Client: The target is a helix-turn-helix domain-containing protein from Azospirillum: MGDSANGRGGKPHGEALADDMLEGAEQIGAFMGLKPRQVYHLQDKLPVFQIGAKLFARKSTIVRWIAEQEGRAAQ

The starting binder is this nanobody: QVQLVESGGGLVRTGGSLRLSCAASGSDVIILSAKWYRQAPGLQREWIATINRLGLNKYASSVEGRFTGSRENEETVYLYLNNLEPEDTAVYYCEVGDLVTGKNYWGQGTQVTVSS

Folding the sequences together gives this model.
């Protein structure tokens, strides 16, 4: 089926990388339902990275990561 | 020590509704995801729902449209069972993945009985 139905997944126009990025513990926490203090405290367990003094995460990375945790049941 | 307690089961008529809850007892757990299973007498345990922290929930086809899960807070997840049928009679279990420990925990189950 080579229908050229590219975009058949229904994605809107490409969201810029900046729209996928969460900057700072407040944005990361809001996305994950965590308080900023929890984000800092648990940063070694979360898919976040640091540039300078600030934490960042990509929404897409968090989504993929949580799906992986769900697949790891019984660890 | 994280301990999970399922509750909210009971006897209900066909077409009825129940709200099951899965709560971490005496813990500082942060629920990353919760999976609901059920087991009818003589049958294998069946996965029925996954509720995660991001609200990206999934349901088995046998319950989709009738069951809805939600996370209430850090320690409690609900499963709303609507339009119940006798075939939904089972012990319902939850398995919770805790962000802090990185481990999964099981509850003891809660009985749901649907009468005609």
């Amino acid at each position: 089926m080579g229908d050229s139905a590219n975009g058949r997944g229904g994605k809107p126009h490409g969201e810029a990388l900046a729209d996928d990025m969460l900057e700072g513990a407040e944005q990361i926490g809001a996305f994950m339902g965590l308080k900023p203090r929890q984000v800092y405290h648990l940063q070694d367990k979360l898919p976040v990275f640091q540039i300078g003094a600030k934490l960042f995460a990509r929404k897409s990375t968090i989504v993929r990561w949580i799906a992986e945790q769900e697949g790891r049941a019984a660890q | 020590q994280v301990q999970l307690v399922e509750s909210g089961g009971g006897l209900v008529r066909t077409g009825g509704s129940l709200r099951l809850s899965c709560a971490a007892s005496g813990s500082d757990v942060i629920i990353l995801s919760a999976k609901w299973y059920r087991q009818a007498p003589g049958l294998q345990r069946e996965w029925i729902a996954t509720i995660n922290r991001l609200g990206l929930n999934k349901y088995a086809s046998s319950v989709e449209g009738r069951f809805t899960g939600s996370r209430e807070n850090e320690e409690t997840v609900y499963l709303y069972l609507n339009n119940l049928e006798p075939e939904d009679t089972a012990v319902y279990y939850c398995e919770v993945g805790d962000l802090v420990t990185g481990k999964n925990y099981w509850g003891q189950g809660t009985q749901v009985t649907v009468s005609s």

Where do they meet?

Consultant: At a mostly helical site. The target offers hydrophobic F31, M32, L34, L42, L46, I62, V63, W65 and I66, with polar Q38, K45, Q69 and E70 nearby, and A73 and A74 near its C-terminus. Numbering is sequential along each chain and follows no antibody scheme. All structures and binding outcomes here are computed, not measured.

Client: The starting design is our baseline. In its CDR3, L99 packs against target L42, L46 and W65, and N104 against target A73. Is L99Q+N104Y an upgrade for binding?

Consultant: No, it's predicted to be a large downgrade, with no reliable placement on the target. Glutamine's polar amide probably suits that hydrophobic patch poorly, though the tyrosine may share the blame.

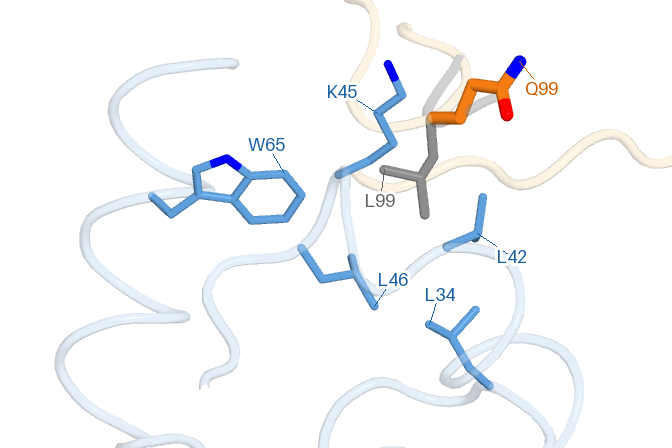
L99Q beside target L42, L46 and W65, with the old side chain gray, the new one orange and target residues blue. Each close-up shows one of several predicted models, with close polar atoms joined by dashes; the description keeps to bonds found in a majority of the models.

Client: L99E+V100K changes the same leucine and its neighbor, whose backbone hydrogen-bonds to target K45. Gain, loss, or wash?

Consultant: A large predicted loss, and the pose is uncertain. Burying glutamate among hydrophobic groups is costly, and the new lysine may repel target K45.

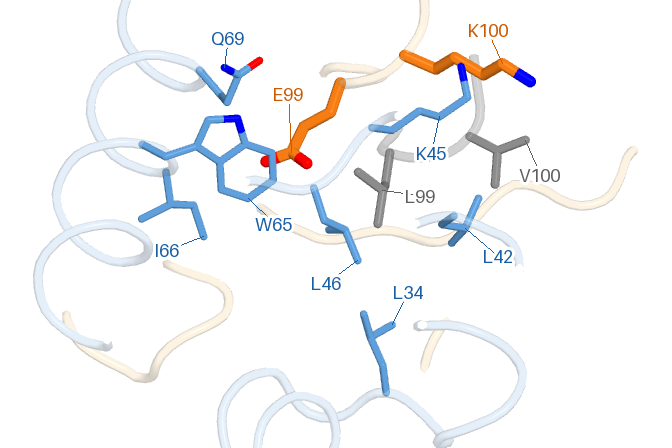
L99E+V100K laid onto the baseline pose, near target L42, K45, L46 and W65.

Client: In CDR1, I30 touches target L34. In CDR2, L54 nestles among target F31, M32, I62, V63 and I66. Might I30L+L54G bind more poorly?

Consultant: Yes, much poorer binding is expected, and no dependable pose emerges. Glycine removes the whole side chain from that hydrophobic pocket, making it the likelier culprit, but the edits aren't separated.

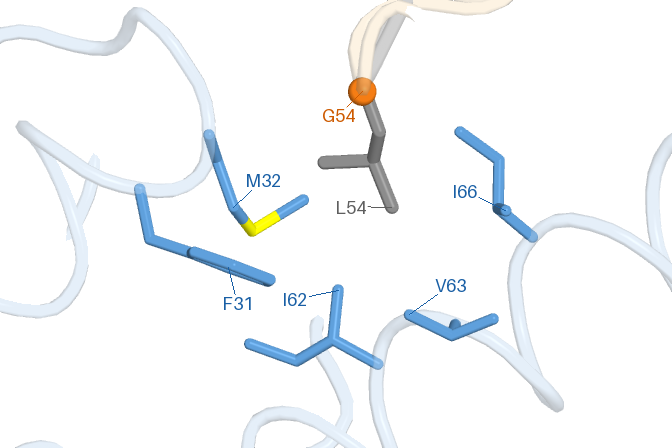
L54G laid onto the baseline pose, among target F31, M32, I62, V63 and I66.

Client: Is L54F+N104S an upgrade? It replaces that pocket leucine and the asparagine against target A73.

Consultant: No, the model makes it a steep downgrade and can't place it with confidence. Phenylalanine is hydrophobic but may be too bulky and rigid here, while serine may give up the A73 contact.

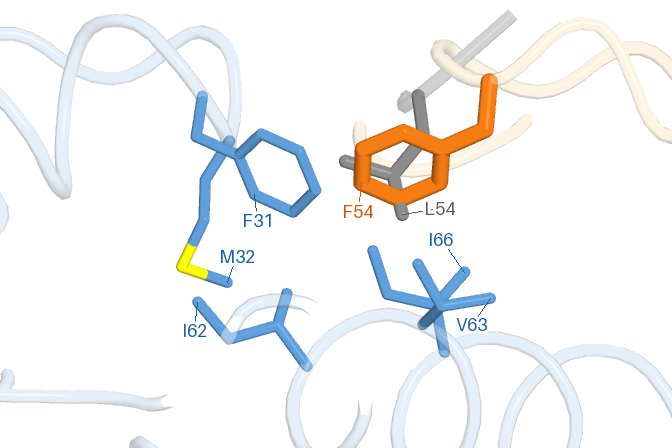
L54F with target F31, M32, I62, V63 and I66.

Client: A quick check on N52I+L99K. N52, in CDR2, touches target I66 and hydrogen-bonds to target E70, while binder L99 covers the patch around target W65. Gain, loss, or wash?

Consultant: A heavy computed loss, with no trustworthy pose. Isoleucine's side chain can't hydrogen-bond, and lysine brings charge to a greasy surface. Either could be responsible.

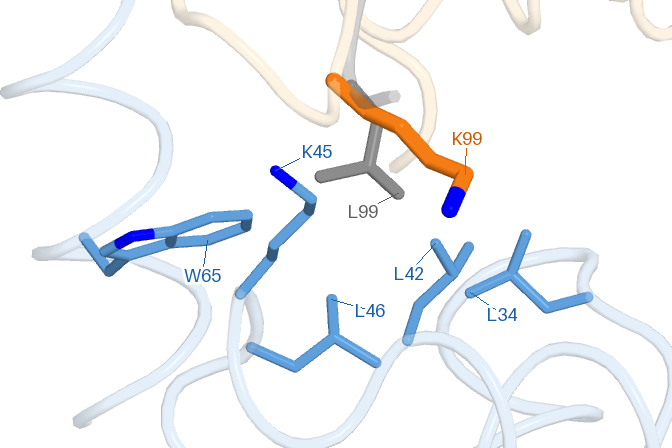
L99K laid onto the baseline pose, near target L42, K45, L46 and W65.

Client: Might L54M alone, in the pocket by target F31 and I66, weaken binding?

Consultant: Yes, weaker binding is expected, and the placement becomes uncertain. Methionine is similarly sized and nonpolar, so the pocket may prefer leucine's branched, less flexible shape.

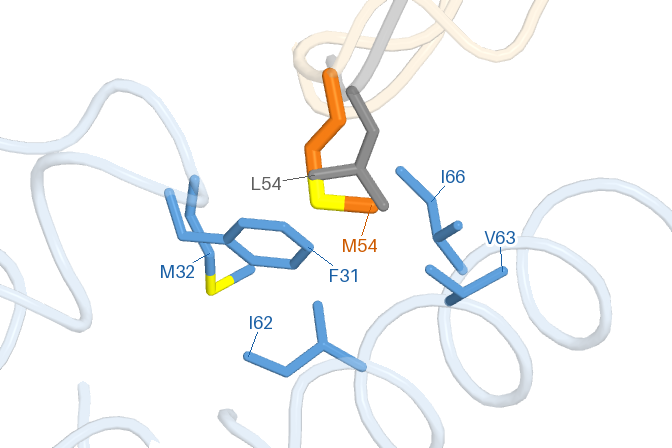
L54M among target F31, M32, I62, V63 and I66.

Client: D28, in CDR1, has no steady target contact, whereas binder N52 meets target I66 and E70. Does D28T+N52K improve on the baseline?

Consultant: No, it's a major predicted downgrade, without a reliable pose. Lysine could in principle pair with target E70, but it may be too long to replace asparagine's hydrogen bond. The threonine's effect is unknown.

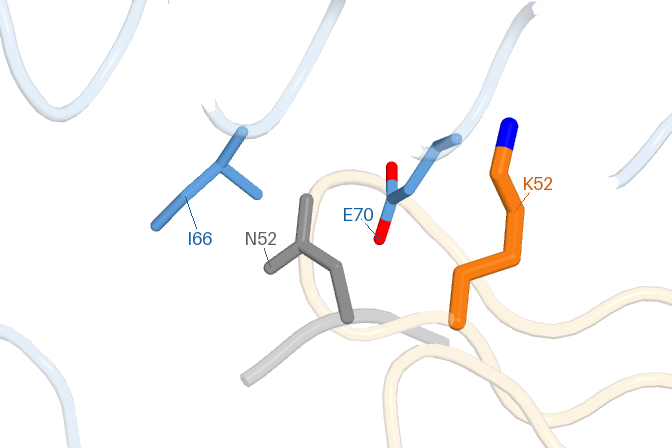
N52K beside target I66 and E70.

Client: T50, in CDR2, rests against target E70, and binder L99 against target L42, L46 and W65. Is T50S+L99F a gain, loss, or wash?

Consultant: A large loss in the model, which finds no convincing arrangement. The aromatic ring may fit the patch badly, or threonine's missing methyl group may matter.

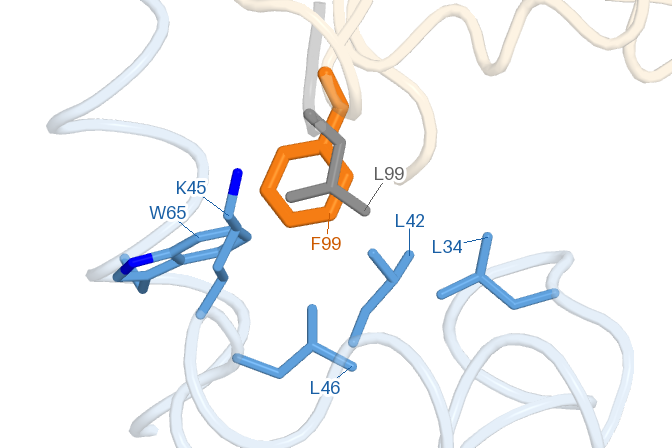
L99F near target L34, L42, L46 and W65.

Client: N52Y+L54F replaces the binder's asparagine at target E70 and its pocket leucine, both of which touch target I66. Might it bind more poorly?

Consultant: Yes, it should bind far more poorly, and its pose is unresolved. Two aromatic rings so close together may crowd CDR2 off the target.

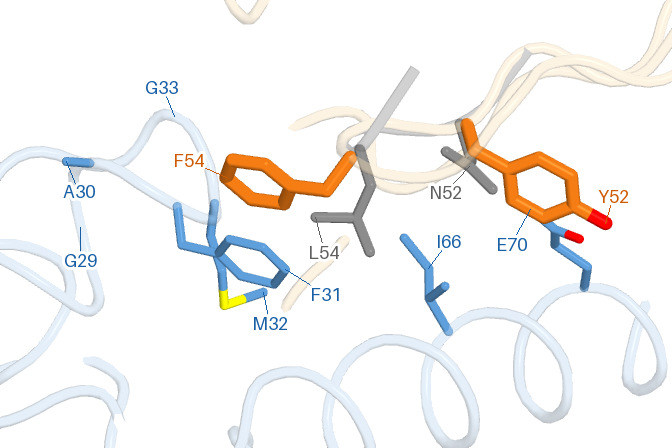
N52Y+L54F laid onto the baseline pose, near target F31, M32, I66 and E70.

Client: Is L99G by itself an upgrade? That's the leucine on target L42, L46 and W65 again.

Consultant: No, it's a predicted downgrade with no firm pose. This single edit suggests that the leucine matters, through its packing or because glycine loosens the loop.

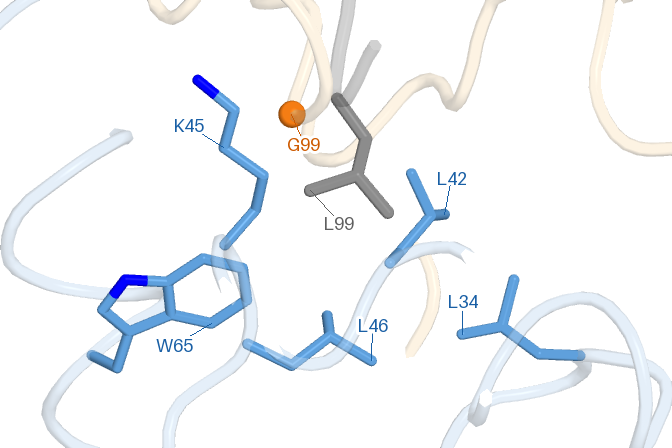
L99G beside target L42, L46 and W65.

Client: R53, in CDR2, lies against target M32 and hydrogen-bonds to the backbone of M32 and G33. G102, in CDR3, has no steady contact. R53I+G102Q: gain, loss, or wash?

Consultant: A large predicted gain, so both edits enter the baseline. Binder I53 keeps the packing against M32 without the hydrogen bonds, and Q102 reaches target K45, although binder L54 loses target I62. A compact hydrophobic side chain may suit the methionine better than arginine does, but this variant can't apportion the credit.

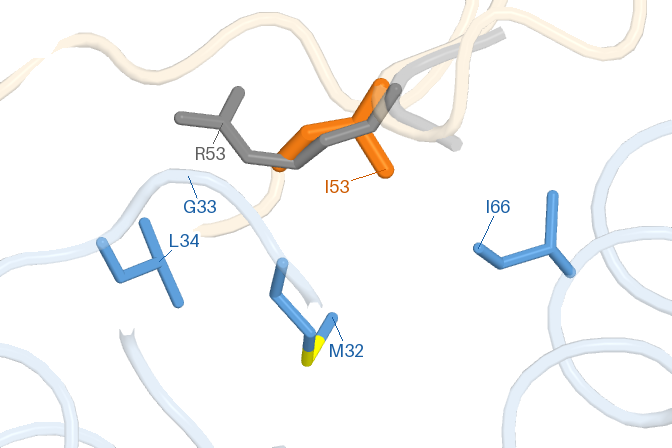
R53I with target M32, G33, L34 and I66.

Client: K35, in CDR1, touches target E70 and hydrogen-bonds to its backbone. Binder L54 now contacts target F31, M32, V63 and I66. Might K35G+L54E bind more poorly?

Consultant: Yes, far poorer binding is expected, with no credible pose. Removing the lysine's hydrogen bond and putting charge into a hydrophobic pocket could each do damage.

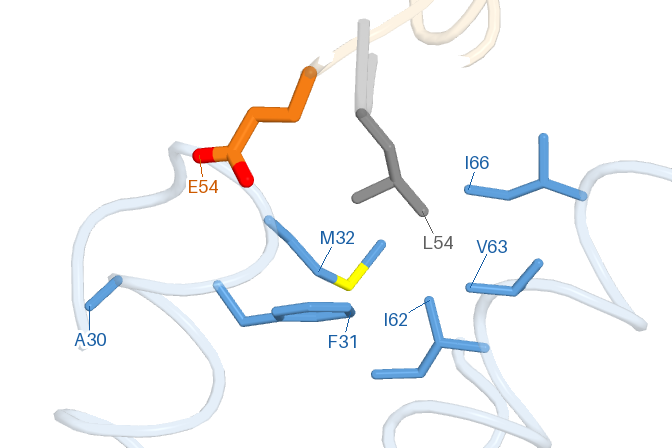
L54E laid onto the baseline pose, among target F31, M32, V63 and I66.

Client: In CDR3, E95 only grazes target A73, and V100 has its backbone hydrogen bond to target K45. Is E95L+V100P an upgrade?

Consultant: Yes, it's a predicted upgrade and becomes the baseline. Binder L95 packs against target A74, and P100 against target L42. Leucine plausibly suits the alanine's methyl group better than glutamate does, and proline may stiffen the loop. Either or both could help.

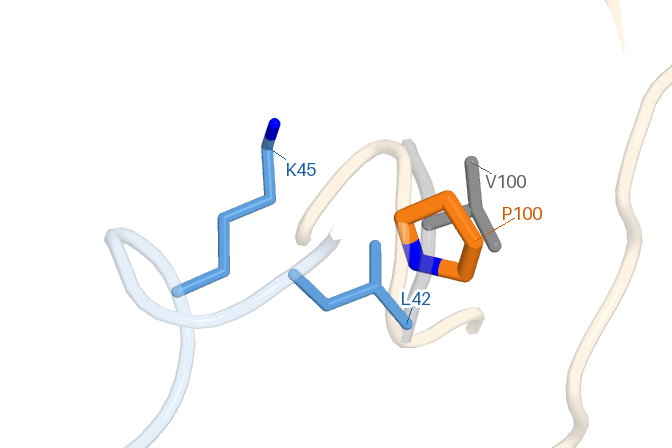
V100P beside target L42 and K45.

Client: S33, in CDR1, touches target E70 and hydrogen-bonds to it in this baseline. Quick check on S33F: gain, loss, or wash?

Consultant: A computed gain, and it's carried forward. The ring gives up that hydrogen bond but spreads across target Q69, E70 and A73. Binder K35 stops packing against E70 and adds a hydrogen bond to the backbone of target A73. The broader coverage probably outweighs the lost bond, since even polar side chains offer carbon stretches to pack against.

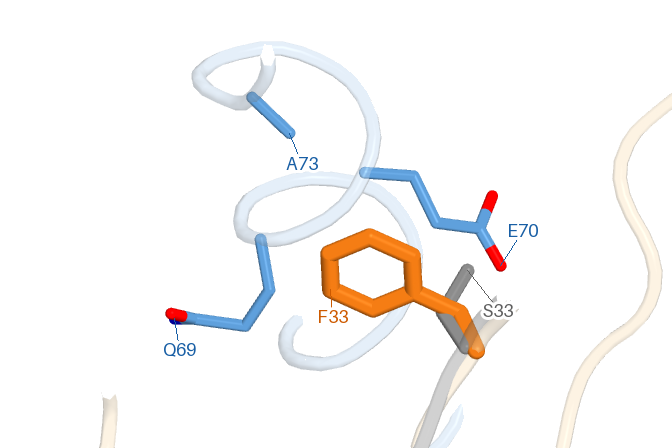
S33F with target Q69, E70 and A73.

Client: So binder K35 bonds to the backbone of target E70 and A73, while I53 rests on target M32. Might K35N+I53N bind more poorly?

Consultant: Yes, poorer binding is expected. Binder N35 keeps only the E70 bond, and N53 trades packing for a bond to M32's backbone. Elsewhere, binder L54 swaps target I66 for I62, I30 gains target Q38, and L99 gains target L34. Asparagine may be too short to bridge both backbone sites from 35, or too polar at 53.

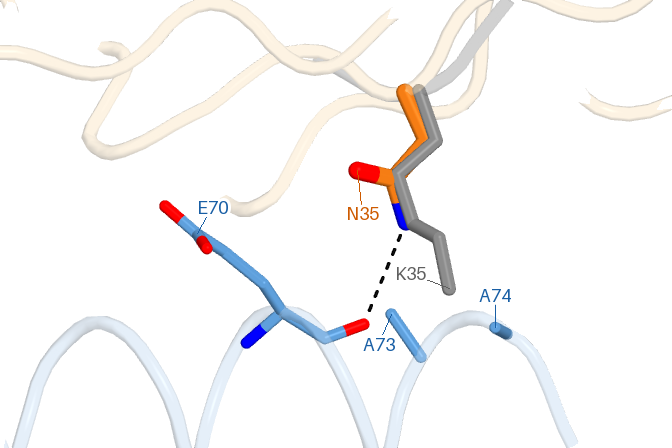
K35N near target E70, A73 and A74.

Client: Binder I30 still sits against target L34. Is I30Y an upgrade?

Consultant: No, it's a modelled downgrade. The tyrosine keeps L34 and hydrogen-bonds to the backbone of target M32, and binder I53 gains target I66. But binder L54 loses M32, and framework E74 loses a hydrogen bond to target Q38. The larger ring may shift the binder enough to cost more than it adds.

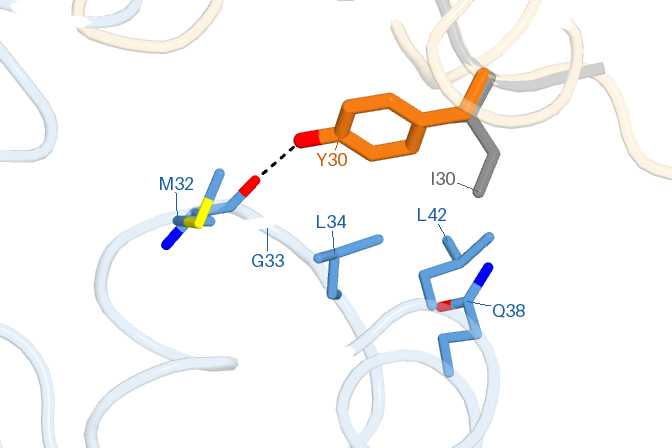
I30Y beside target M32, G33, L34 and Q38.

Client: I53S+L54W changes the isoleucine on target M32 and the leucine among target F31, M32, V63 and I66. Gain, loss, or wash?

Consultant: A large predicted loss. Binder S53 hardly reaches M32. W54 retains target F31, M32 and I66 and bonds to F31's backbone, but loses V63. Binder N52 also loses target I66, and binder L56 loses target V63. Tryptophan may wedge CDR2 away from the helix, while serine offers little packing.

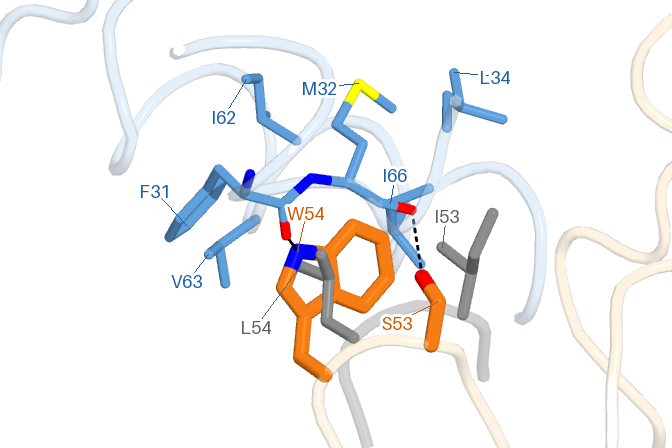
I53S+L54W among target F31, M32, V63 and I66.

Client: Q102G restores the original glycine where the binder's glutamine touches target K45. Might that bind more poorly?

Consultant: No, predicted binding is similar, and the baseline keeps Q102. The glutamine's contact disappears, as does a backbone hydrogen bond that binder P100 makes to K45 in the baseline. Those contacts seem dispensable, which points to R53I as the main source of the earlier paired gain, though the surrounding sequence has since changed.

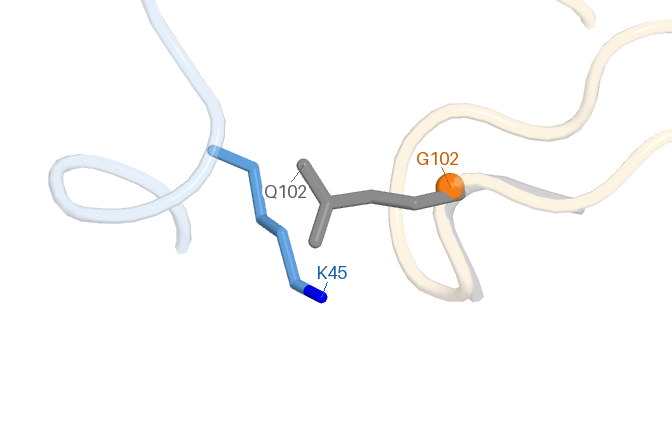
Q102G beside target K45.

Client: Binder I30 contacts target L34, and binder L95 now packs against both target A73 and A74. Is I30Y+L95I an upgrade?

Consultant: No, it's a large predicted downgrade. The contact changes seen with I30Y recur, and binder I95 only brushes the two alanines, although binder N104 picks up A73. Since this fares worse than I30Y alone, L95I probably adds a cost, perhaps because branching next to the backbone puts less bulk within reach of the target.

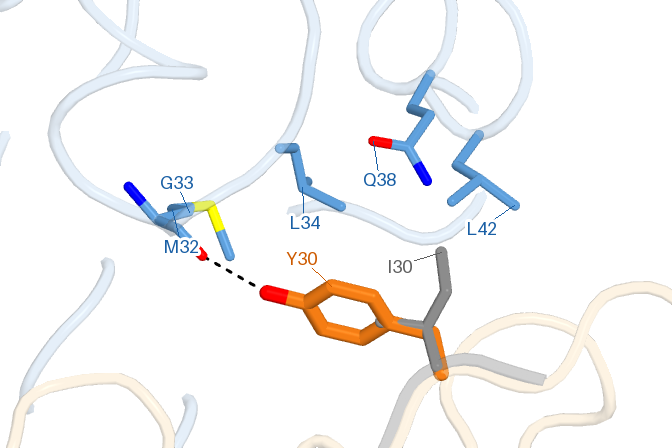
I30Y with target M32, L34, Q38 and L42.

Client: Which design comes out best overall?

Consultant: The one carrying S33F+R53I+E95L+V100P+G102Q. It has a confidently modelled interface and is predicted to bind far better than the start. Its sequence is: QVQLVESGGGLVRTGGSLRLSCAASGSDVIILFAKWYRQAPGLQREWIATINILGLNKYASSVEGRFTGSRENEETVYLYLNNLEPEDTAVYYCLVGDLPTQKNYWGQGTQVTVSS

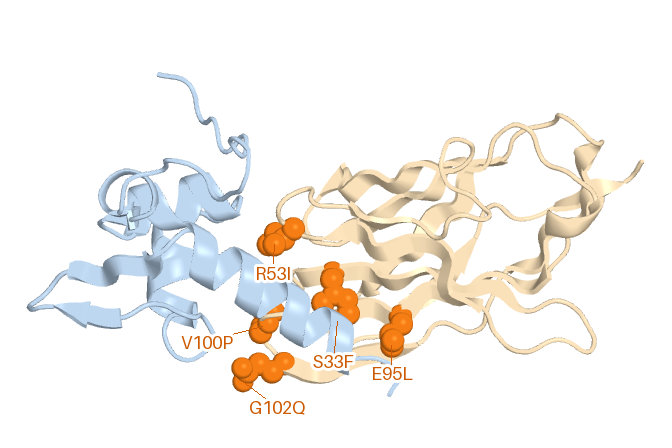
The whole final complex, with the target pale blue, the binder pale orange and side chains that differ from the start as orange spheres.

Client: What does this target want from a binder?

Consultant: The predictions favor two leucine anchors: binder L54 among target F31, M32, V63 and I66, and binder L99 on target L42, L46 and W65. Every variant replacing either fares worse, though only L54M and L99G isolate those positions.

Around the anchors, they favor well-fitted nonpolar side chains: binder I30 on target L34, F33 across target Q69, E70 and A73, and probably I53 on target M32 and L95 on target A73 and A74. Binder P100 fits against target L42, though its own contribution is unclear, and 102 accepts glutamine or glycine. Binder L32, against target W65, I66 and Q69, is never varied. The polar contacts that look worth keeping are binder N52 to target E70 and binder K35 to the nearby target backbone, on the evidence of paired edits only.

The predictions argue against charge, glycine or aromatic bulk at either anchor, tyrosine at binder 30, and trading snug hydrophobic packing for an extra hydrogen bond.